Substitutions in a minibinder against a Bacillales terminase

The target was a terminase from Bacillales.

Target sequence: MDEKKIKALKSELLKRIDKKKKVQLEKIDRYINLVEIYYSLDGAIKDHGIMITTINGSQEFTKPNPAIAEKNKVNSSLIALGKDLGLDVPIGSGEINTNGSDKSKSDLI

Starting minibinder sequence: SRRRRLVRRVFDRLMRRYGGEFSPKTRRELAVVADYIAETSEGLPASALVALVEDVFADARERAAQ

Co-folded model of the target and the binder:
């Protein structure tokens, strides 16, 4: 995660809102926080791997790193909030294509 | 399901491309994680699912290179 990238992203998001609307400013702050959480979850996966071994008394078992599922939840929130901020407008935003089963906005290439 | 098939297709493609870099244990773990992604990814668009599977393979490749 690069602090320069985060600042650039925030600047881009600020261009897409009416800065007089405090609710929209709060939504940008929330979006940035979710991006930072996403990268923290990436770090947890790099630190511990895709599988976690848990020792519980004399038992030992291995399971997928729960941070992977937490990335899913953060992604869902980012997509929903990005949609609210208008980031699903095609081309120029560089953001994820629409959800809701309609993939017509995705590049067909 | 559509999610499971997408994850399986991406997994198979990445395993074909990079599977030789991994131990048999790591390949089995990647399969378990791919199933986990398919099970826990309700509501995600296809591009997000692909990115998650790719991220998991990238992590495994970095570890294998160490």
């Amino acid at each position: 995660m690069d602090e320069k990238k985060i600042k650039a992203l925030k600047s881009e998001l600020l261009k897409r809102i009416d800065k007089k609307k405090k609710v929209q400013l709060e939504k940008i702050d929330r979006y940035i926080n979710l991006v930072e959480i996403y990268y923290s979850l990436d770090g947890a996966i790099k630190d511990h791997g895709i599988m976690i071994t848990t020792i519980n008394g004399s038992q030992e078992f291995t399971k997928p790193n729960p941070a992977i599922a937490e990335k899913n939840k953060v992604n869902s929130s980012l997509i929903a909030l990005g949609k609210d901020l208008g980031l699903d407008v095609p081309i120029g935003s560089g953001e994820i294509n629409t959800n809701g089963s309609d993939k017509s906005k995705s590049d067909l290439i | 399901s559509r999610r499971r098939r997408l994850v399986r297709r991406v997994f198979d493609r990445l395993m074909r491309r990079y599977g030789g870099e991994f131990s048999p244990k790591t390949r089995r773990e990647l399969a378990v994680v791919a199933d986990y992604i398919a099970e826990t990814s309700e509501g995600l668009p296809a591009s997000a699912l692909v990115a998650l599977v790719e991220d998991v393979f990238a992590d495994a490749r970095e570890r294998a290179a160490q």

Every structure and outcome described here came from computation rather than measurement.

With G43D installed, the binder was predicted to be about equivalent to the starting design. Neither glycine nor aspartate at this binder loop position made steady contact with the target, which may explain the indifference. Binder L52 gained a contact with target N72, but the starting design remained the running best.

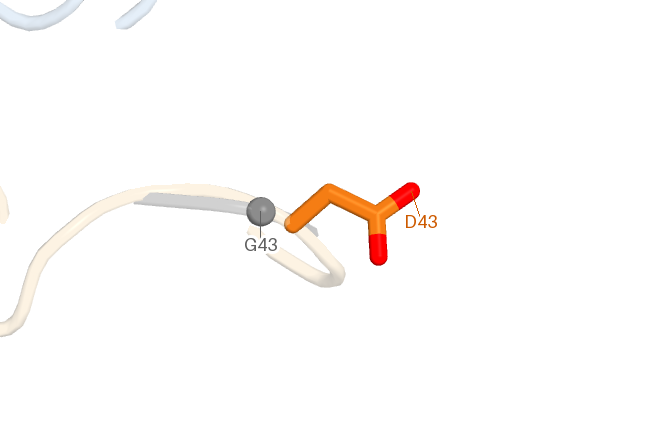
G43D, with the old residue in gray and the new one in orange; target residues, blue in close-ups, are too distant to appear here. Here and below, any dashes link polar atoms that lie close in one sampled model; a bond that most other predictions lack is treated as absent in the text.

Relative to the running best, V33I was predicted to bind worse. V33, on the binder's second helix, had rested against target I50 and M51, whereas the mutant could not be placed on the target with confidence. Isoleucine adds only a methylene group, so space at this hydrophobic patch may be tight. Valine stayed.

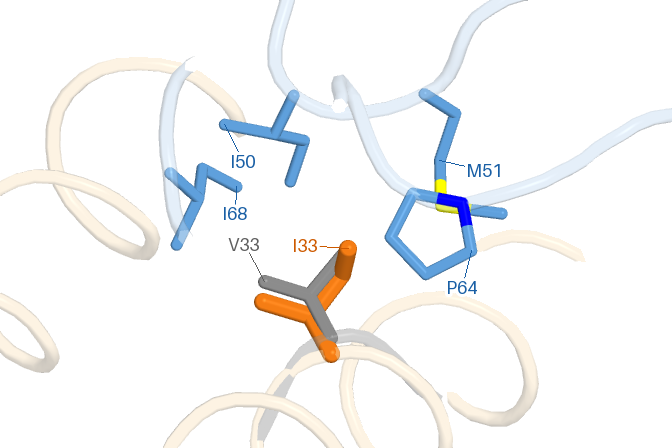
V33I beside target I50, M51, P64 and I68.

The computed verdict on S41R was reduced binding. Binder S41, also on the second helix, had only grazed target N72, and the arginine mutant had no reliable binding arrangement. A long, positive side chain may be hard to accommodate there, though the contacts did not establish a cause. Serine was retained.

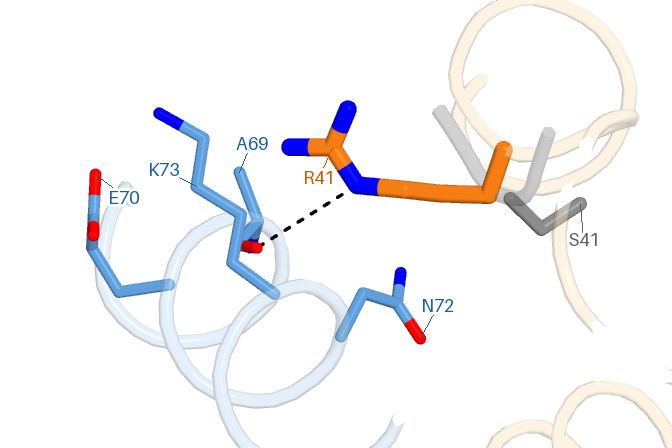
S41R with target A69, E70, N72 and K73.

Introduced into the binder's third helix, L52D improved the predicted affinity. Leucine had lain against target K71, while aspartate formed a hydrogen bond with target N72, suggesting that a polar group suited these polar neighbors better. The binder also shifted, losing the hydrogen bond from its T40 to target N72 and the contact from its L44 to target N75. This mutant became the running best.

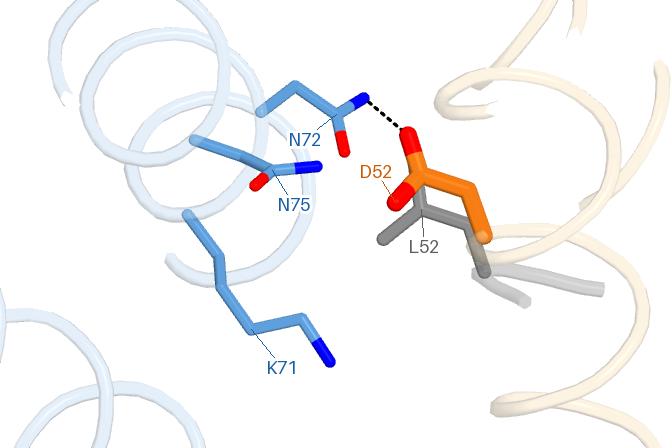
L52D near target K71, N72 and N75.

Introducing V33E was expected to lower binding sharply. In the running best, binder V33 sat against target I50, but with glutamate no dependable complex emerged. Pressing a charge onto a hydrophobic surface is costly, and the longer side chain may also have lacked room. The substitution was dropped.

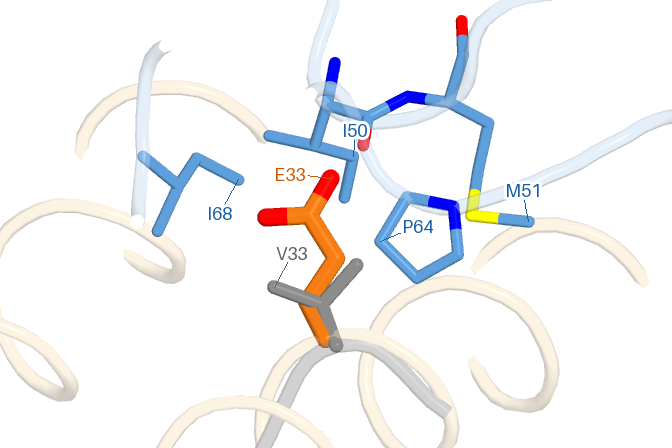
V33E overlaid on the earlier design's pose, with target I50, M51, P64 and I68.

With E29V installed, the binder was predicted to be far inferior. E29, on its second helix, had leaned on target M51, and the mutant's placement was uncertain. Valine might seem a natural partner for methionine, but it lacks glutamate's reach and charge, either of which could have mattered. Glutamate stayed.

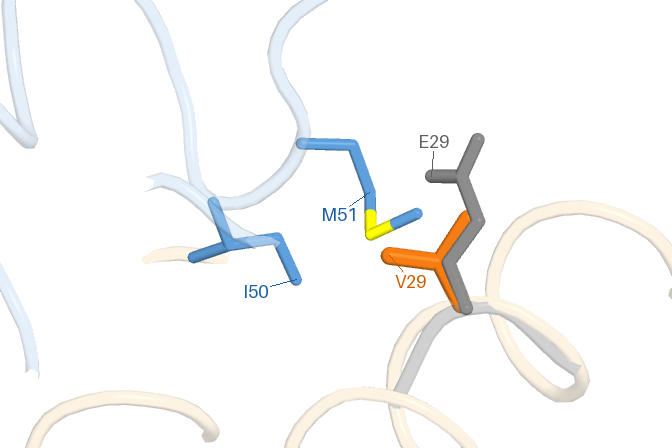
E29V overlaid on the earlier design's pose, beside target I50 and M51.

Relative to the running best, V33F was expected to bind much worse. The valine's contact with target I50 gave way to a complex that could not be modelled confidently. Phenylalanine is hydrophobic too, so the bulk of its ring was the likelier problem, and it was not kept.

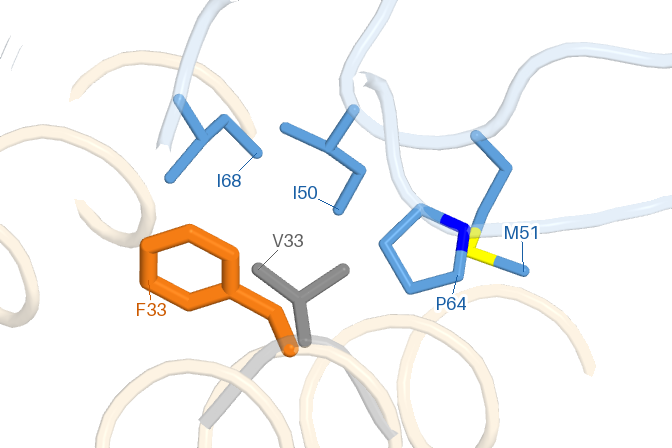
V33F superimposed on the earlier design's pose, with target I50, M51, P64 and I68.

The predicted verdict on V33L was greatly reduced binding. Valine had fitted against target I50, but leucine left the binder without a convincing position. Every replacement tried here was larger than valine and fared worse, which pointed to a size limit. The running best kept V33.

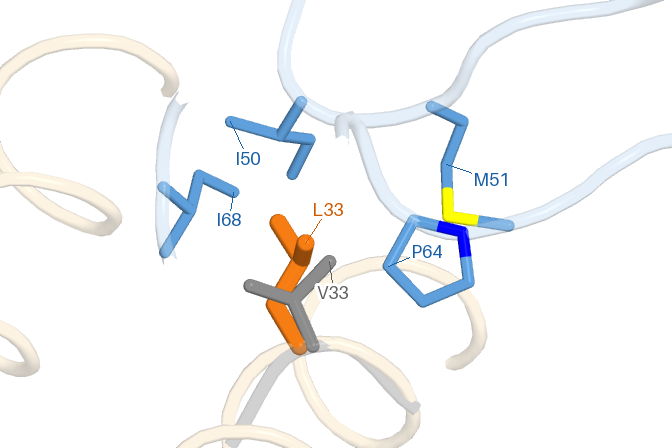
V33L laid onto the earlier design's pose, among target I50, M51, P64 and I68.

Introduced into the binder's third helix, S47E gave a better computed affinity. Serine had made no steady contact, and glutamate only brushed target I79 and K83, but the binder shifted. Its L44 now met target K73, and its P45 and A48 met target S76. Binder Y36 left target I68, binder P45 left target I79, and binder D52 lost its hydrogen bond to target N72. Attraction to target K83 or the new seating may have helped. S47E joined L52D in the running best.

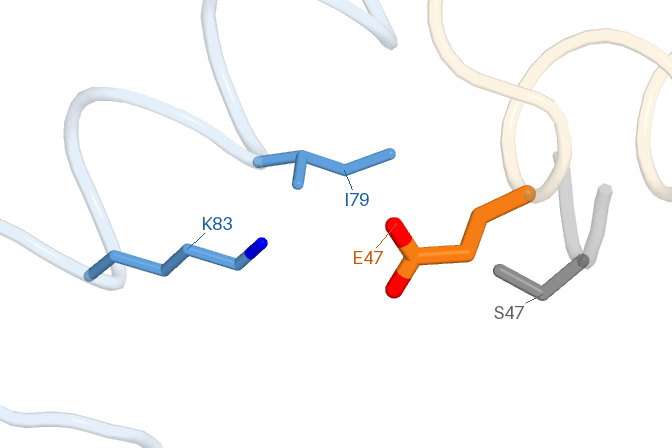
S47E with target I79 and K83.

Introducing D52N was predicted to leave binding about the same. Like aspartate, asparagine rested against target N72. It added a hydrogen bond to the backbone of target I68, a residue that binder Y36 also touched again. A small polar side chain seemed to matter more here than a negative charge. D52 was retained.

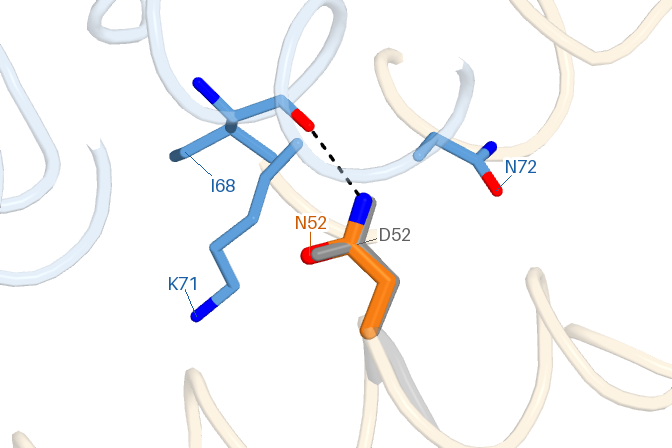
D52N near target I68, K71 and N72, with the old binder laid onto the new pose.

With T40L installed in its second helix, the binder was expected to be inferior. Both side chains contacted target A69, but the surroundings changed. Binder Y36 gained contact with target I68, and binder D52 and the backbone of binder A48 formed hydrogen bonds to target N72. Meanwhile, binder L44, D55 and V56 lost their packing against target K73, K71 and I68, respectively. Those losses may have outweighed the gains, and threonine stayed.

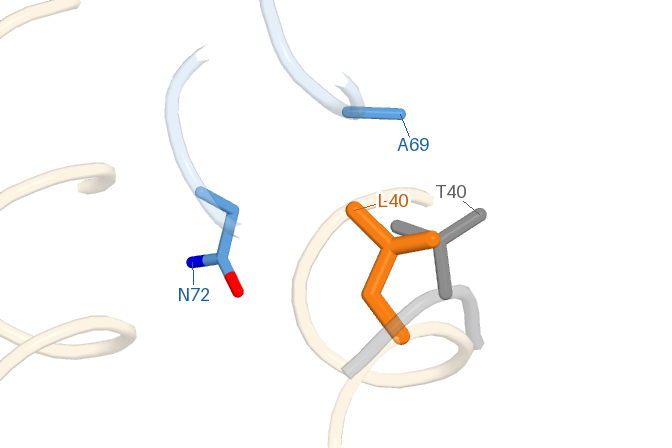
T40L beside target A69 and N72, with the old binder laid onto the new pose.

Relative to the running best, E29M was predicted to bind far worse. Glutamate had lain against target M51, and methionine yielded no trustworthy arrangement. Since both a short and a long hydrophobic replacement fared badly, glutamate's charge or polarity seemed important, although its contact did not show why. E29 was kept.

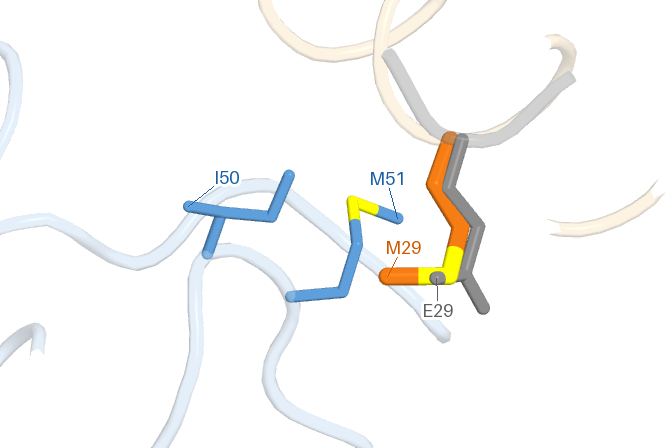
E29M with target I50 and M51.

The computed verdict on D59Y was greatly improved binding. Aspartate, on the binder's third helix, had only skimmed target I45, K46 and I50. Tyrosine packed against these and against target D42 and K71, and it formed a hydrogen bond with D42. Its ring plausibly filled space that aspartate had left open. Binder D55 stopped packing against target K71, and binder R63 lost a hydrogen bond to the backbone of target I45. D59Y was carried forward with S47E/L52D.

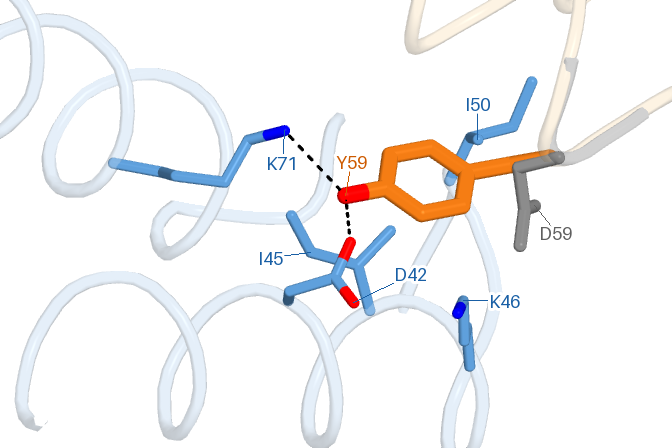
D59Y among target D42, I45, K46, I50 and K71, with the old binder laid onto the new pose.

Introduced near the end of the binder's third helix, R63N roughly conserved the predicted affinity. Arginine had donated a hydrogen bond to the backbone of target K46, while asparagine found no steady partner. That bond apparently contributed little. The running best kept R63.

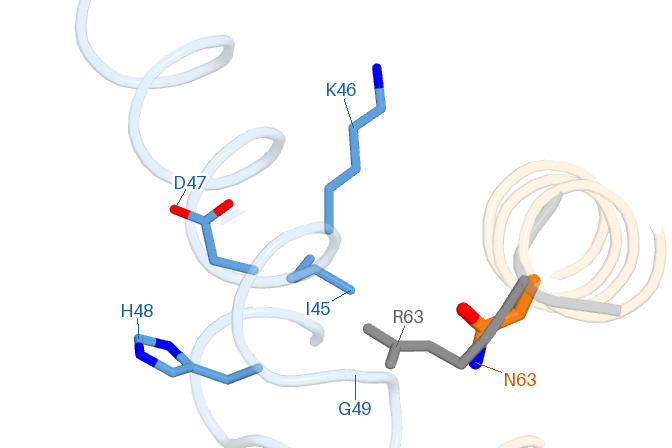
R63N alongside target I45, K46, D47, H48 and G49.

Introducing Y59W lowered the modelled binding. Tryptophan touched target K46, G49 and I50 but gave up tyrosine's contacts with target D42, I45 and K71, including the hydrogen bond. Binder V33 gained contact with target I68, while binder R63 lost its bond to the target K46 backbone. The larger ring seemed unable to sit where tyrosine had, and it was not adopted.

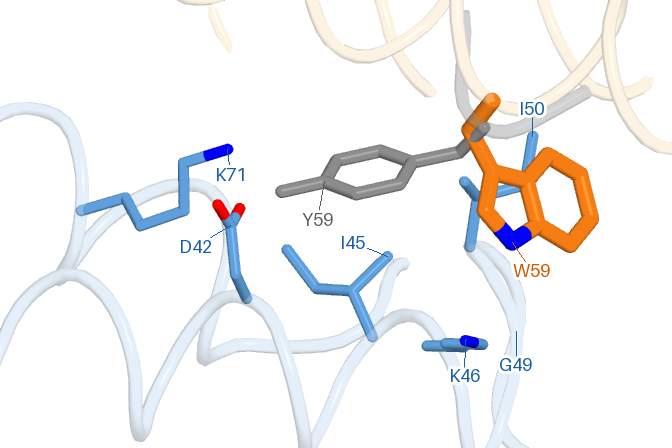
Y59W with target D42, I45, K46, G49, I50 and K71.

With Y59V installed, the binder was predicted to be much weaker. Valine still touched target K46 and I50 but no longer reached D42, I45 or K71. Binder D55 also sat close to the like charge of target D42. New contacts from binder Y36 and P45 to target I68 and I79, respectively, apparently could not make up for the missing ring and hydrogen bond. Tyrosine stayed.

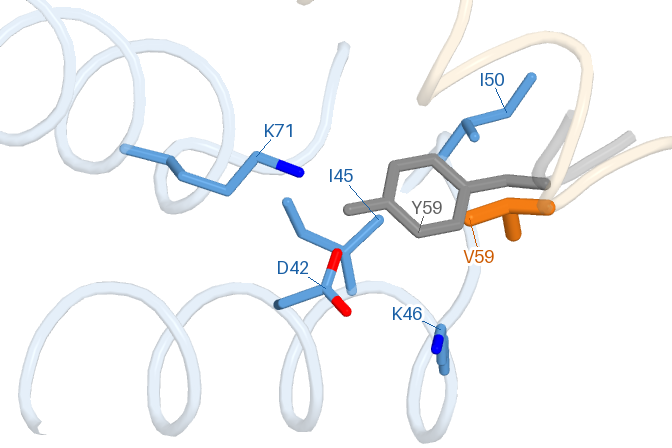
Y59V with target D42, I45, K46, I50 and K71.

Relative to the running best, L30F was expected to bind worse. Both side chains at this second-helix position rested on target I50, but binder V56 lost contact with target I68. The bulkier ring may have disturbed nearby packing without gaining a partner, and leucine was retained.

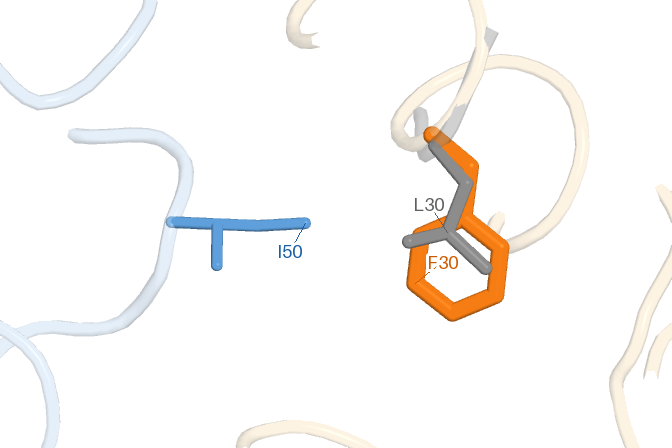
L30F beside target I50.

The predicted verdict on L49I was improved binding. At this position on the binder's third helix, leucine and isoleucine alike only grazed target N72, so the direct contact did not explain the result. Binder V33 gained contact with target I68, perhaps through a subtle adjustment between the binder's helices. The substitution was kept.

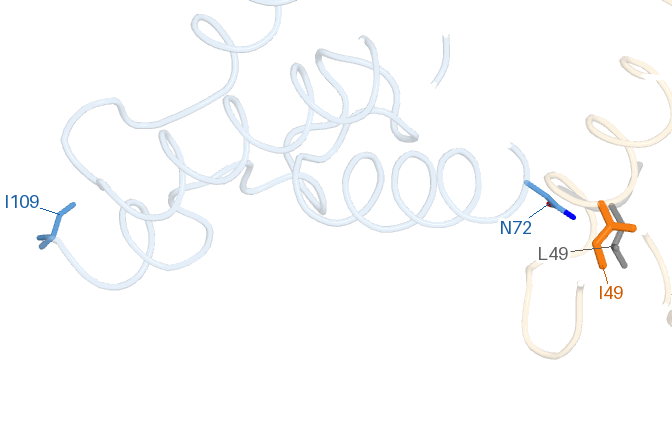
L49I with target N72 and I109.

The best design overall carried S47E/L49I/L52D/D59Y. It was predicted to bind far better than the starting design, and its interface was modelled with confidence.

Final minibinder sequence: SRRRRLVRRVFDRLMRRYGGEFSPKTRRELAVVADYIAETSEGLPAEAIVADVEDVFAYARERAAQ

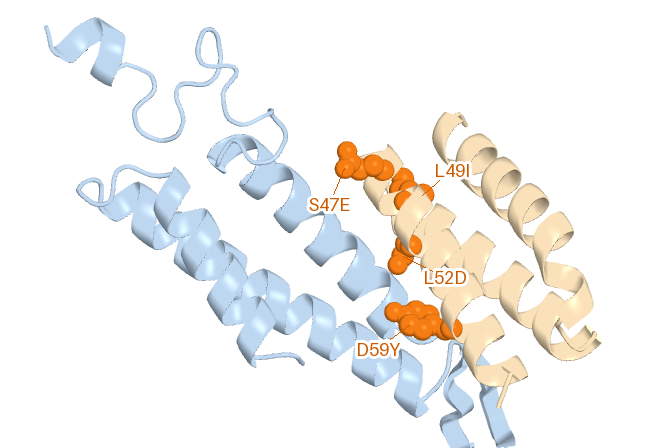
The whole final complex, with the target in pale blue, the binder in pale orange and the S47E/L49I/L52D/D59Y side chains as orange spheres.

The predictions favored a binder that covered target I50, M51, P64, I68 and A69 with closely fitting side chains, supplied by binder L30, V32, V33, Y36, I37, T40 and V56. Beside this patch, the largest gain came from tyrosine at binder position 59, which combined broad packing with a hydrogen bond to target D42. Neither tryptophan nor valine matched it.

Around that core, the predictions favored polar residues: glutamate at binder position 29 beside target M51, aspartate or asparagine at 52 by target N72, and glutamate at 47 near target I79 and K83. In the final model, binder D52 and D55 formed salt bridges with target K71 and hydrogen bonds with target N72 and Y38, respectively. Isoleucine was preferred to leucine at binder position 49, probably for indirect reasons, while positions 43 and 63 tolerated the substitutions tried.

The binder changes to avoid, according to these predictions, were side chains larger than valine at 33, hydrophobic replacements at 29, and the extra bulk of phenylalanine at 30, leucine at 40 or arginine at 41.